# Mutating a nanobody against a UmuC domain-containing protein

The surface our binder covers is a patchwork of loops, strands and helices, mixing aromatic, aliphatic and charged side chains. It belongs to a UmuC domain-containing protein from Gammaproteobacteria. Every structure and binding outcome here comes from a prediction model, with nothing measured in an assay.

Target: MFAIVDVNSFYASCEKAFRPDLRDAPVVVLSNNDGCIIARSKEAKALGIRMGVPWFQVKKKNFPIKVNVLSSNYALYADMSNRVMTVLGTLAPRLEVYSIDEAFMDVSGVECSTDYEAFGQQVRSEVRAATGLTVGVGPTKTLAKSAQWSSKEWPQFMVRRLNRFF

Starting nanobody: QVQLQESGGGLVQPGGSLRLSCAASGSIFRIRDMGWYRQAPGKQREQVATIDSYGDTEYADSVKGRFTISRDNAKNTVYLQMNSLKPEDTAVYYCNALAWIDRIILDTSWGQGTQVTVSS

The predicted pose of the binder on its target:
Amino acid sequence: MFAIVDVNSFYASCEKAFRPDLRDAPVVVLSNNDGCIIARSKEAKALGIRMGVPWFQVKKKNFPIKVNVLSSNYALYADMSNRVMTVLGTLAPRLEVYSIDEAFMDVSGVECSTDYEAFGQQVRSEVRAATGLTVGVGPTKTLAKSAQWSSKEWPQFMVRRLNRFF
Amino acid sequence: QVQLQESGGGLVQPGGSLRLSCAASGSIFRIRDMGWYRQAPGKQREQVATIDSYGDTEYADSVKGRFTISRDNAKNTVYLQMNSLKPEDTAVYYCNALAWIDRIILDTSWGQGTQVTVSS
Repeated sequence: MFAIVDVNSFYASCEKAFRPDLRDAPVVVLSNNDGCIIARSKEAKALGIRMGVPWFQVKKKNFPIKVNVLSSNYALYADMSNRVMTVLGTLAPRLEVYSIDEAFMDVSGVECSTDYEAFGQQVRSEVRAATGLTVGVGPTKTLAKSAQWSSKEWPQFMVRRLNRFF
Repeated sequence: QVQLQESGGGLVQPGGSLRLSCAASGSIFRIRDMGWYRQAPGKQREQVATIDSYGDTEYADSVKGRFTISRDNAKNTVYLQMNSLKPEDTAVYYCNALAWIDRIILDTSWGQGTQVTVSS
């Protein structure tokens, strides 16, 4: 039985992790290849900033607050991913890393305890404490990204749907 | 590098339909998002429609209800069904993909574009 864990707005969140001046600021991360937006913080998303477009076109809009624009730093992202995966590995007997910002955790031990909501909160808390990053945890990628765990949603989604996203 | 091959553009009468296709190939670990953008003469490139790996879609207001984006993950291909075409839809349509080239690097790729002309 596996849960999906993904890191919210991964590249943008990595850039914020050691920058207290950026904690609540809109951040976009640009491709080093063509200057298109490849990641955006939740604040940038709330401003209507779309991914996949060149930043020079988006910056023509008059935003009410400064948007912080950064080039991709893959060494940082790899290091932060390793830190996240290390924490996840201490919380479950098996971890299957899928990408830089996604993993599957074996949650069989949590089934014996029957408190999946508390487990998800522990995962979020431990990852945030170690890295400053926020993760989504749940049985499908959509649920993991869009919501905090709730006791009503987690058990019915967790096992039967893990493989449909491969 | 990810290569994008677009097809399906052409000349069509107002009220007509076209179906665009875009196949991704090359060094691909996983495609996250695919989409269609367009640029008319004298205008900025604008997003038309996007679709993520879960099938969630976004559309420009100007095309909602007329255009449908869809995706075949097995073929790494995205489609744009364009119905009820108007002269205002005349543009070069570009395919875009946001993809992991390996497990770390997430980057964008663009097609060379296909012309859609809606003659009045």

Numbering runs sequentially along each chain. Each design mutates the binder and is compared with the reference, the best design so far. We begin with the starting nanobody, which the model cannot place reliably on the target.

## Gly55 to Asp

How would Gly55 to Asp, in CDR2, change predicted engagement?

Result: It leaves engagement about the same. The added carboxylate does not settle the binder's position, and we keep the reference.

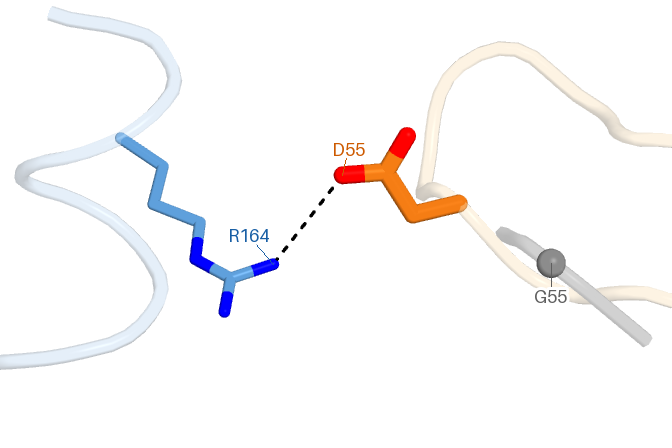
Gly55 to Asp with target Arg164, showing the old side chain in gray, the new in orange and the target in blue. Here and below, any dashes link polar atoms that lie close in one sampled model; only those that persist from model to model count as bonds in the text.

## Leu106 to Glu

Is the Leu106 to Glu variant, in CDR3, predicted to bind more strongly?

Result: No, more weakly. An acid replaces a hydrophobic side chain, but neither version docks reliably, so contacts cannot tell us why.

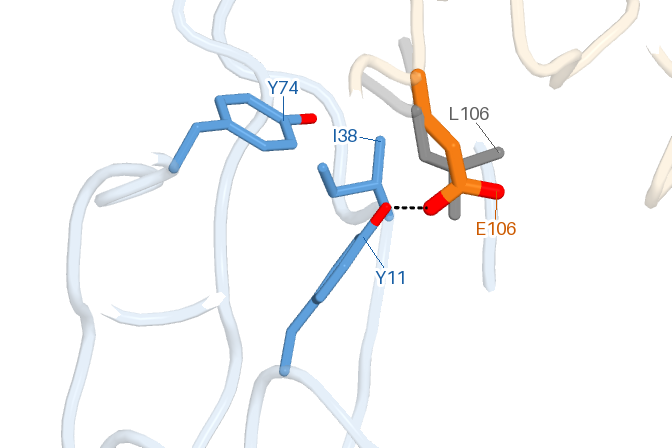
Leu106 to Glu with target Tyr11, Ile38 and Tyr74.

## Arg32 to Leu

Does Arg32 to Leu, in CDR1, give tighter modelled binding than the reference?

Result: No, it is weaker. A positive charge is gone, but with the placement still uncertain we cannot name a lost partner.

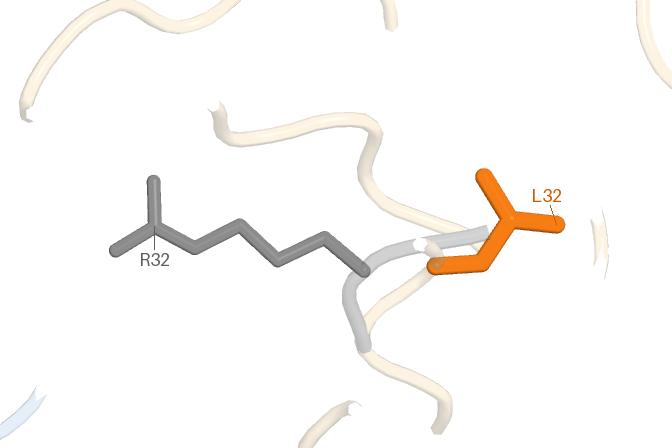
Arg32 to Leu, with the old binder overlaid on the new pose and no target residue near enough to draw.

## Arg103 to Leu

Does Arg103 to Leu, in CDR3, compromise predicted binding?

Result: No, it is comparable. Neither version finds a dependable position, and Arg103 stays.

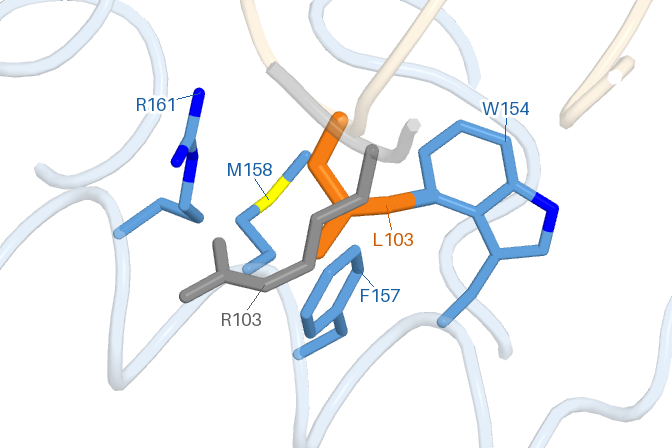
Arg103 to Leu, with the old binder overlaid on the new pose, beside target Trp154, Phe157, Met158 and Arg161.

## Ile104 to Val

What does Ile104 to Val, in CDR3, do to computed engagement?

Result: It makes little difference. Trimming one carbon leaves the docking unresolved, and the reference stands.

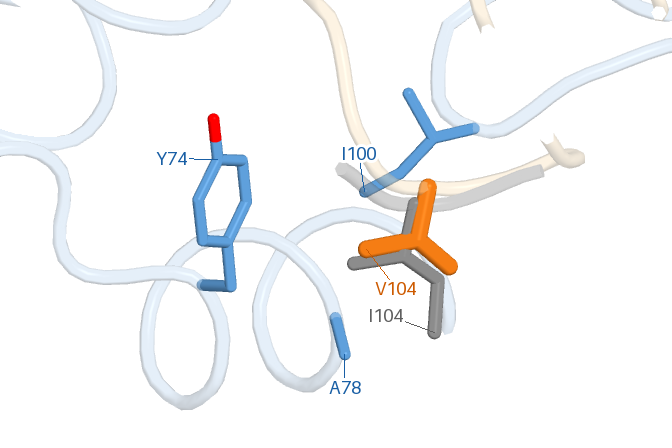
Ile104 to Val with target Tyr74, Ala78 and Ile100.

## Ile104 to Arg

Should we expect Ile104 to Arg to bind more strongly?

Result: Yes, it is predicted to bind far more strongly and becomes the reference. The binder now has a well-defined position. Arg104 rests against target Ile100 and forms a backbone hydrogen bond with target Tyr11. No salt bridge appears, so arginine may help by offering a long hydrocarbon stem with a water-friendly tip, which isoleucine and valine lack.

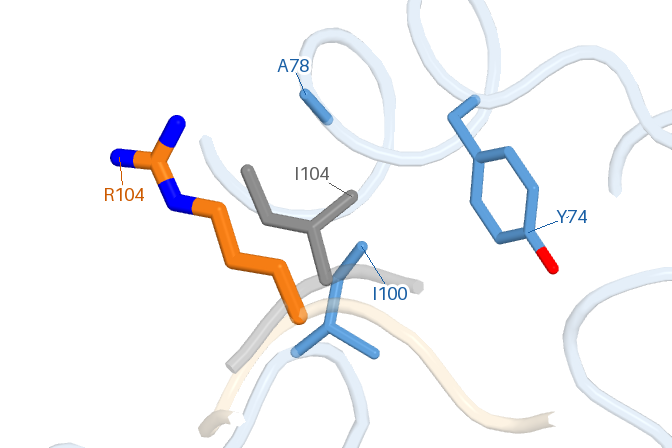
Ile104 to Arg with target Tyr74, Ala78 and Ile100.

## Ile105 to Lys

Next door, does Ile105 to Lys bind more tightly than the reference in the model?

Result: No, predicted binding is far weaker. Ile105 lies against target Tyr74, and with lysine the placement becomes uncertain again. That ring probably suits a compact, nonpolar partner.

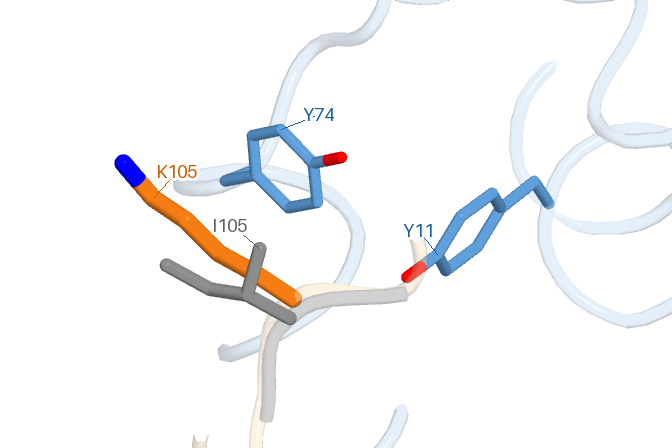
Ile105 to Lys with target Tyr11 and Tyr74.

## Phe29 to Ser

Is predicted binding compromised by Phe29 to Ser, in CDR1?

Result: Yes, it is. Phe29 leans on target Tyr98, whereas serine holds no lasting contact. Binder Arg30 gains a hydrogen bond to that tyrosine, and binder Glu58 a salt bridge with target Arg40, but these apparently cannot replace the ring.

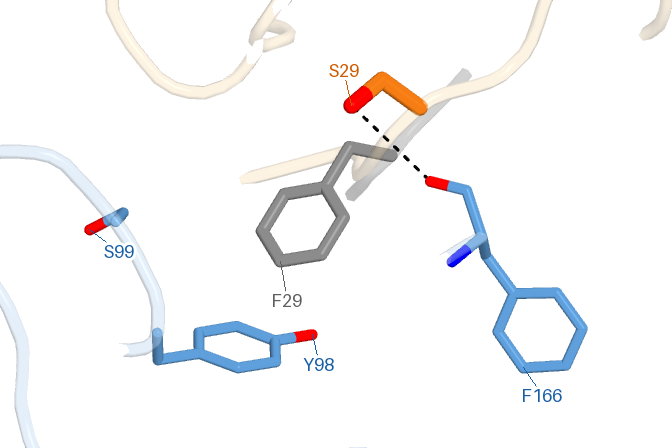
Phe29 to Ser with target Tyr98, Ser99 and Phe166.

## Leu106 to Lys

How would Leu106 to Lys change modelled engagement?

Result: It strengthens it greatly, giving a new reference. Lysine keeps leucine's backbone hydrogen bonds with target Tyr11 and Tyr74, and still lies along Tyr11. It also touches target Ile38 and hydrogen bonds to its backbone, plausibly the key gain, since neither leucine nor a charged glutamate side chain can donate such a bond.

Elsewhere, binder Asp56 gains a backbone hydrogen bond with target Arg50, while binder Trp100 and Arg103 settle against target Tyr11 and Tyr98, respectively.

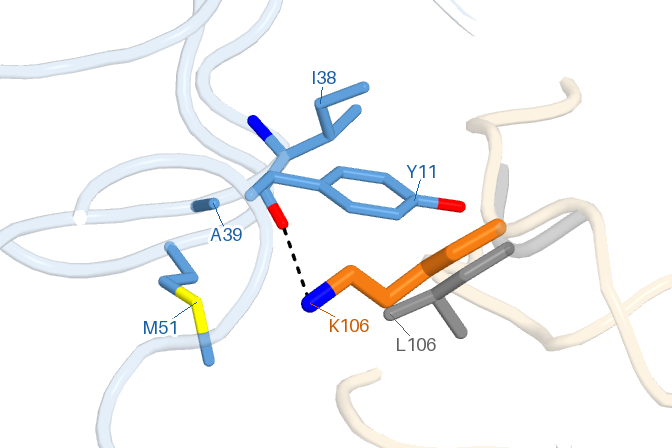
Leu106 to Lys with target Tyr11, Ile38, Ala39 and Met51.

## Tyr54 to Arg

Is the Tyr54 to Arg variant, in CDR2, predicted to bind more strongly?

Result: Yes, and it becomes the reference. Tyrosine only grazes target Arg160, and arginine has no persistent partner, so the contacts leave this gain unexplained.

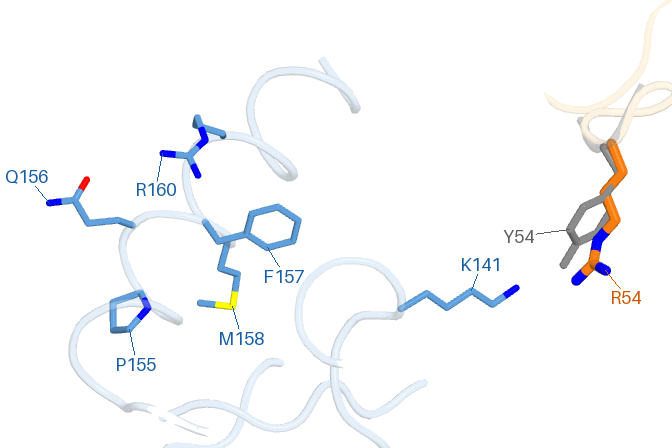
Tyr54 to Arg with target Phe157, Met158 and Arg160.

## Lys106 to Arg

Does Lys106 to Arg tighten computed binding relative to the reference?

Result: No, it is much weaker. Arginine reproduces lysine's contacts with target Tyr11, Ile38 and Tyr74, yet binder Trp100 loses its hold on Tyr11. Perhaps the broader guanidinium group disturbs the neighbouring fit, even with the charge preserved.

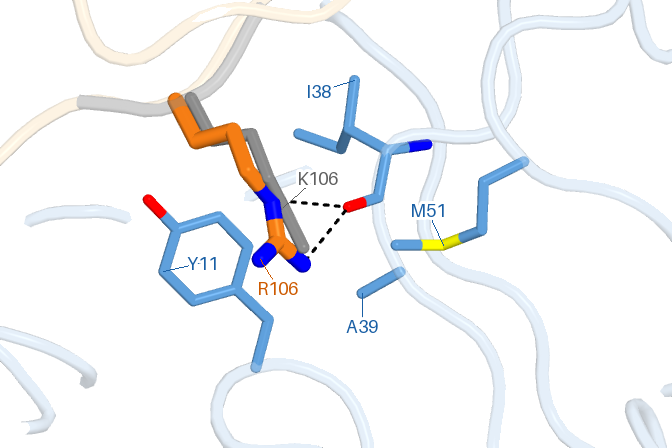
Lys106 to Arg with target Tyr11, Ile38, Ala39 and Met51.

## Thr108 to Asp

Does Thr108 to Asp, in CDR3, compromise predicted binding?

Result: Yes, severely. Threonine hydrogen bonds to target Asp34 and nestles against target Cys36. With aspartate, the model can no longer place the binder reliably, probably because one acid now faces another.

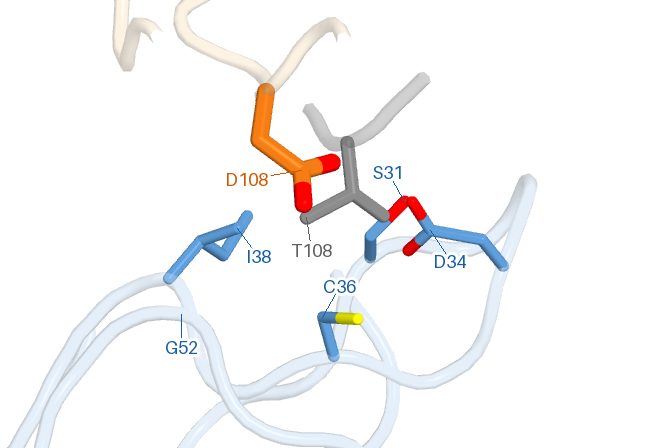
Thr108 to Asp with target Asp34 and Cys36.

## Arg30 to Trp

What happens to modelled engagement with Arg30 to Trp, in CDR1?

Result: It weakens sharply. Arg30 forms a salt bridge with target Glu102, while tryptophan finds no stable contact. A large ring seems a poor substitute for that charge pairing.

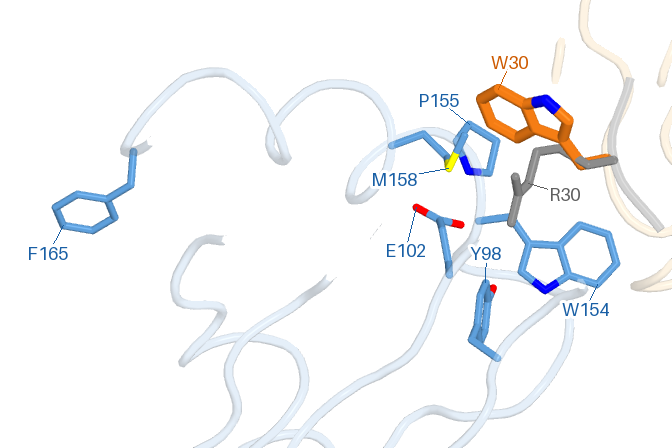
Arg30 to Trp with target Tyr98, Glu102 and Phe165.

## Phe29 to Leu

Is Phe29 to Leu expected to bind more strongly?

Result: No, it is predicted to bind far more weakly. Leucine only brushes target Tyr98, and binder Tyr37 loses its hydrogen bond to the backbone of target Gly52. Hydrophobicity alone seems insufficient without phenylalanine's reach and flat face.

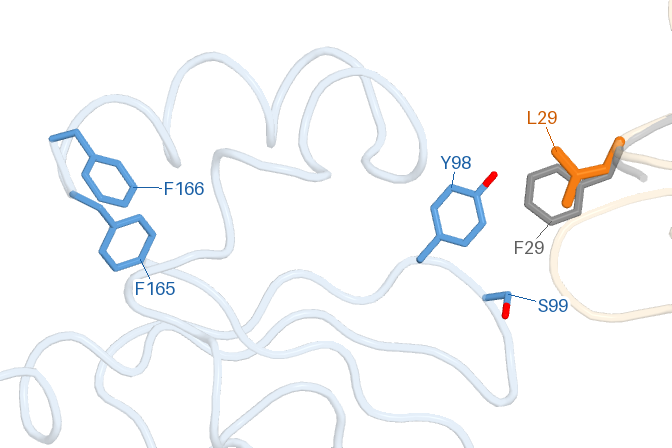
Phe29 to Leu with target Tyr98, Ser99, Phe165 and Phe166.

## Arg30 to Val

Does the model have Arg30 to Val binding more tightly than the reference?

Result: No, predicted binding is much weaker. Valine touches target Tyr98 but gives up the salt bridge with target Glu102, and the binder shifts. Binder Tyr37 and Thr50 lose hydrogen bonds to target Gly52 and Arg50, respectively, and binder Arg103 leaves Tyr98. Both replacements suggest that the charge matters.

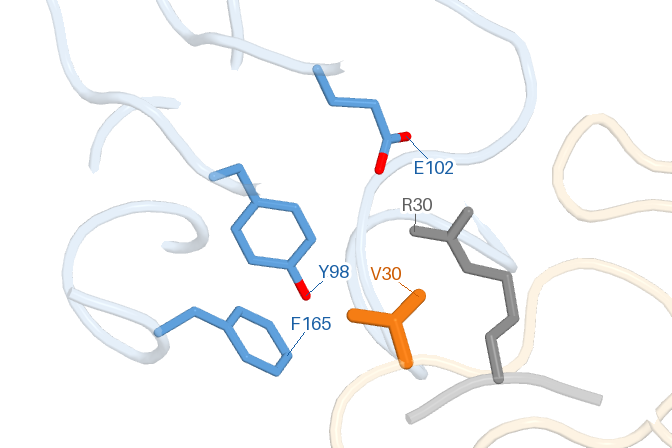
Arg30 to Val with target Tyr98, Glu102 and Phe165.

## Thr108 to Ser

Would Thr108 to Ser compromise computed binding?

Result: Yes, heavily. Serine keeps the hydrogen bond to target Asp34 but loses contact with target Cys36. Hydrogen bonds from binder Tyr37 and Asn96 to target Gly52, and from binder Asp56 to target Arg50, also vanish. Threonine's methyl group probably helps seat the wider interface.

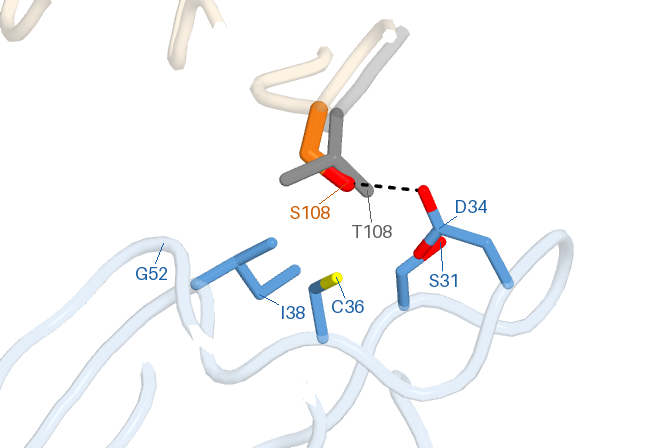
Thr108 to Ser with target Asp34, Cys36 and Gly52.

## Phe29 to Val

How would Phe29 to Val alter predicted engagement?

Result: It weakens it greatly. A backbone hydrogen bond replaces the ring's contact with target Tyr98, and the binder moves. Binder Tyr37 trades target Gly52 and Pro54 for Met51 and Val53. Binder Arg32 gains a salt bridge with target Asp101, while binder Gln44 loses its hydrogen bond to target Lys60. As with serine, new contacts apparently cannot make up for the ring.

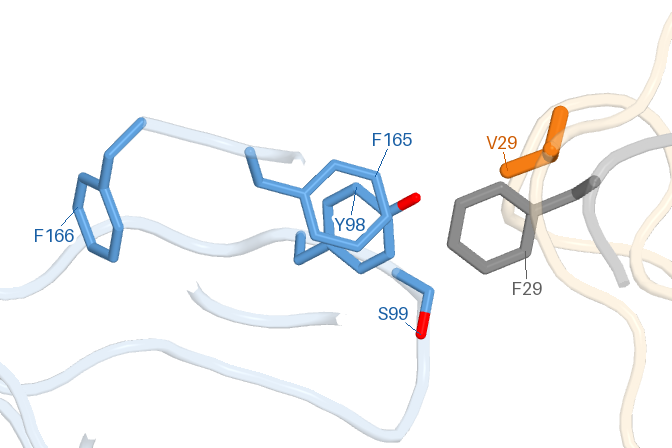
Phe29 to Val with target Tyr98, Ser99, Phe165 and Phe166.

## Asp107 to Leu

Is the Asp107 to Leu variant, in CDR3, predicted to bind more strongly?

Result: No, far more weakly. Asp107 sits near the like charge of target Asp34, but hydrogen bonds to target Ser31 and Asn33. Leucine removes both the clash and the bonds, and the docking becomes uncertain. The bonds seem to outweigh the repulsion.

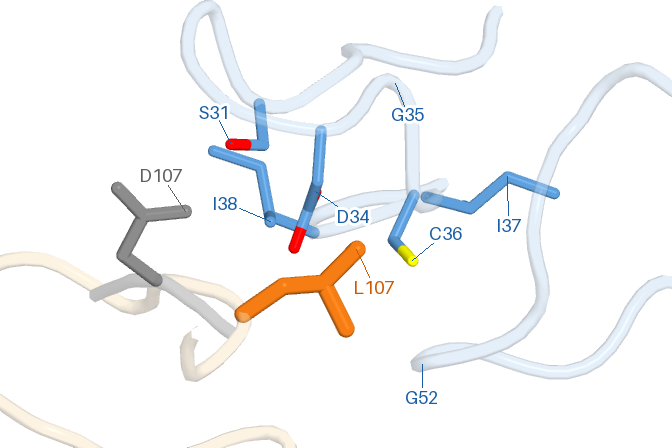
Asp107 to Leu, with the variant overlaid on the earlier pose, beside target Ser31, Asp34 and Cys36.

## What this target wants

The best design carries Ile104 to Arg, Leu106 to Lys and Tyr54 to Arg. It has a confidently modelled interface and is predicted to bind far better than the start.

Final nanobody: QVQLQESGGGLVQPGGSLRLSCAASGSIFRIRDMGWYRQAPGKQREQVATIDSRGDTEYADSVKGRFTISRDNAKNTVYLQMNSLKPEDTAVYYCNALAWIDRRIKDTSWGQGTQVTVSS

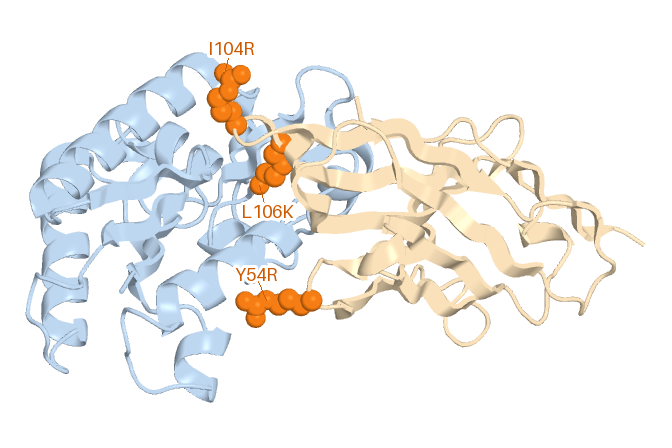
The final complex, with the target pale blue, the binder pale orange and the mutated side chains as orange spheres.

The predictions favor a closely fitted CDR3: Arg104 against target Ile100, nonpolar Ile105 against target Tyr74, and Lys106 reaching the backbone of target Ile38. They favor Asp107 hydrogen bonding to target Ser31 and Asn33, and Thr108 offering a hydroxyl to target Asp34 and a methyl to target Cys36.

In CDR1, they favor aromatic Phe29 against target Tyr98 and positive Arg30 opposite target Glu102. Arg54 in CDR2 helps for no visible reason. Binder framework residues Tyr37, Gln44 and Trp110 also contact the target, though none is tested here.

The predictions argue against shrinking position 29, removing the charge at 30, putting lysine at 105 or leucine at 107, and adding an acid at 106 or 108. Even conservative swaps, such as arginine for Lys106 or serine for Thr108, are computed to cost heavily.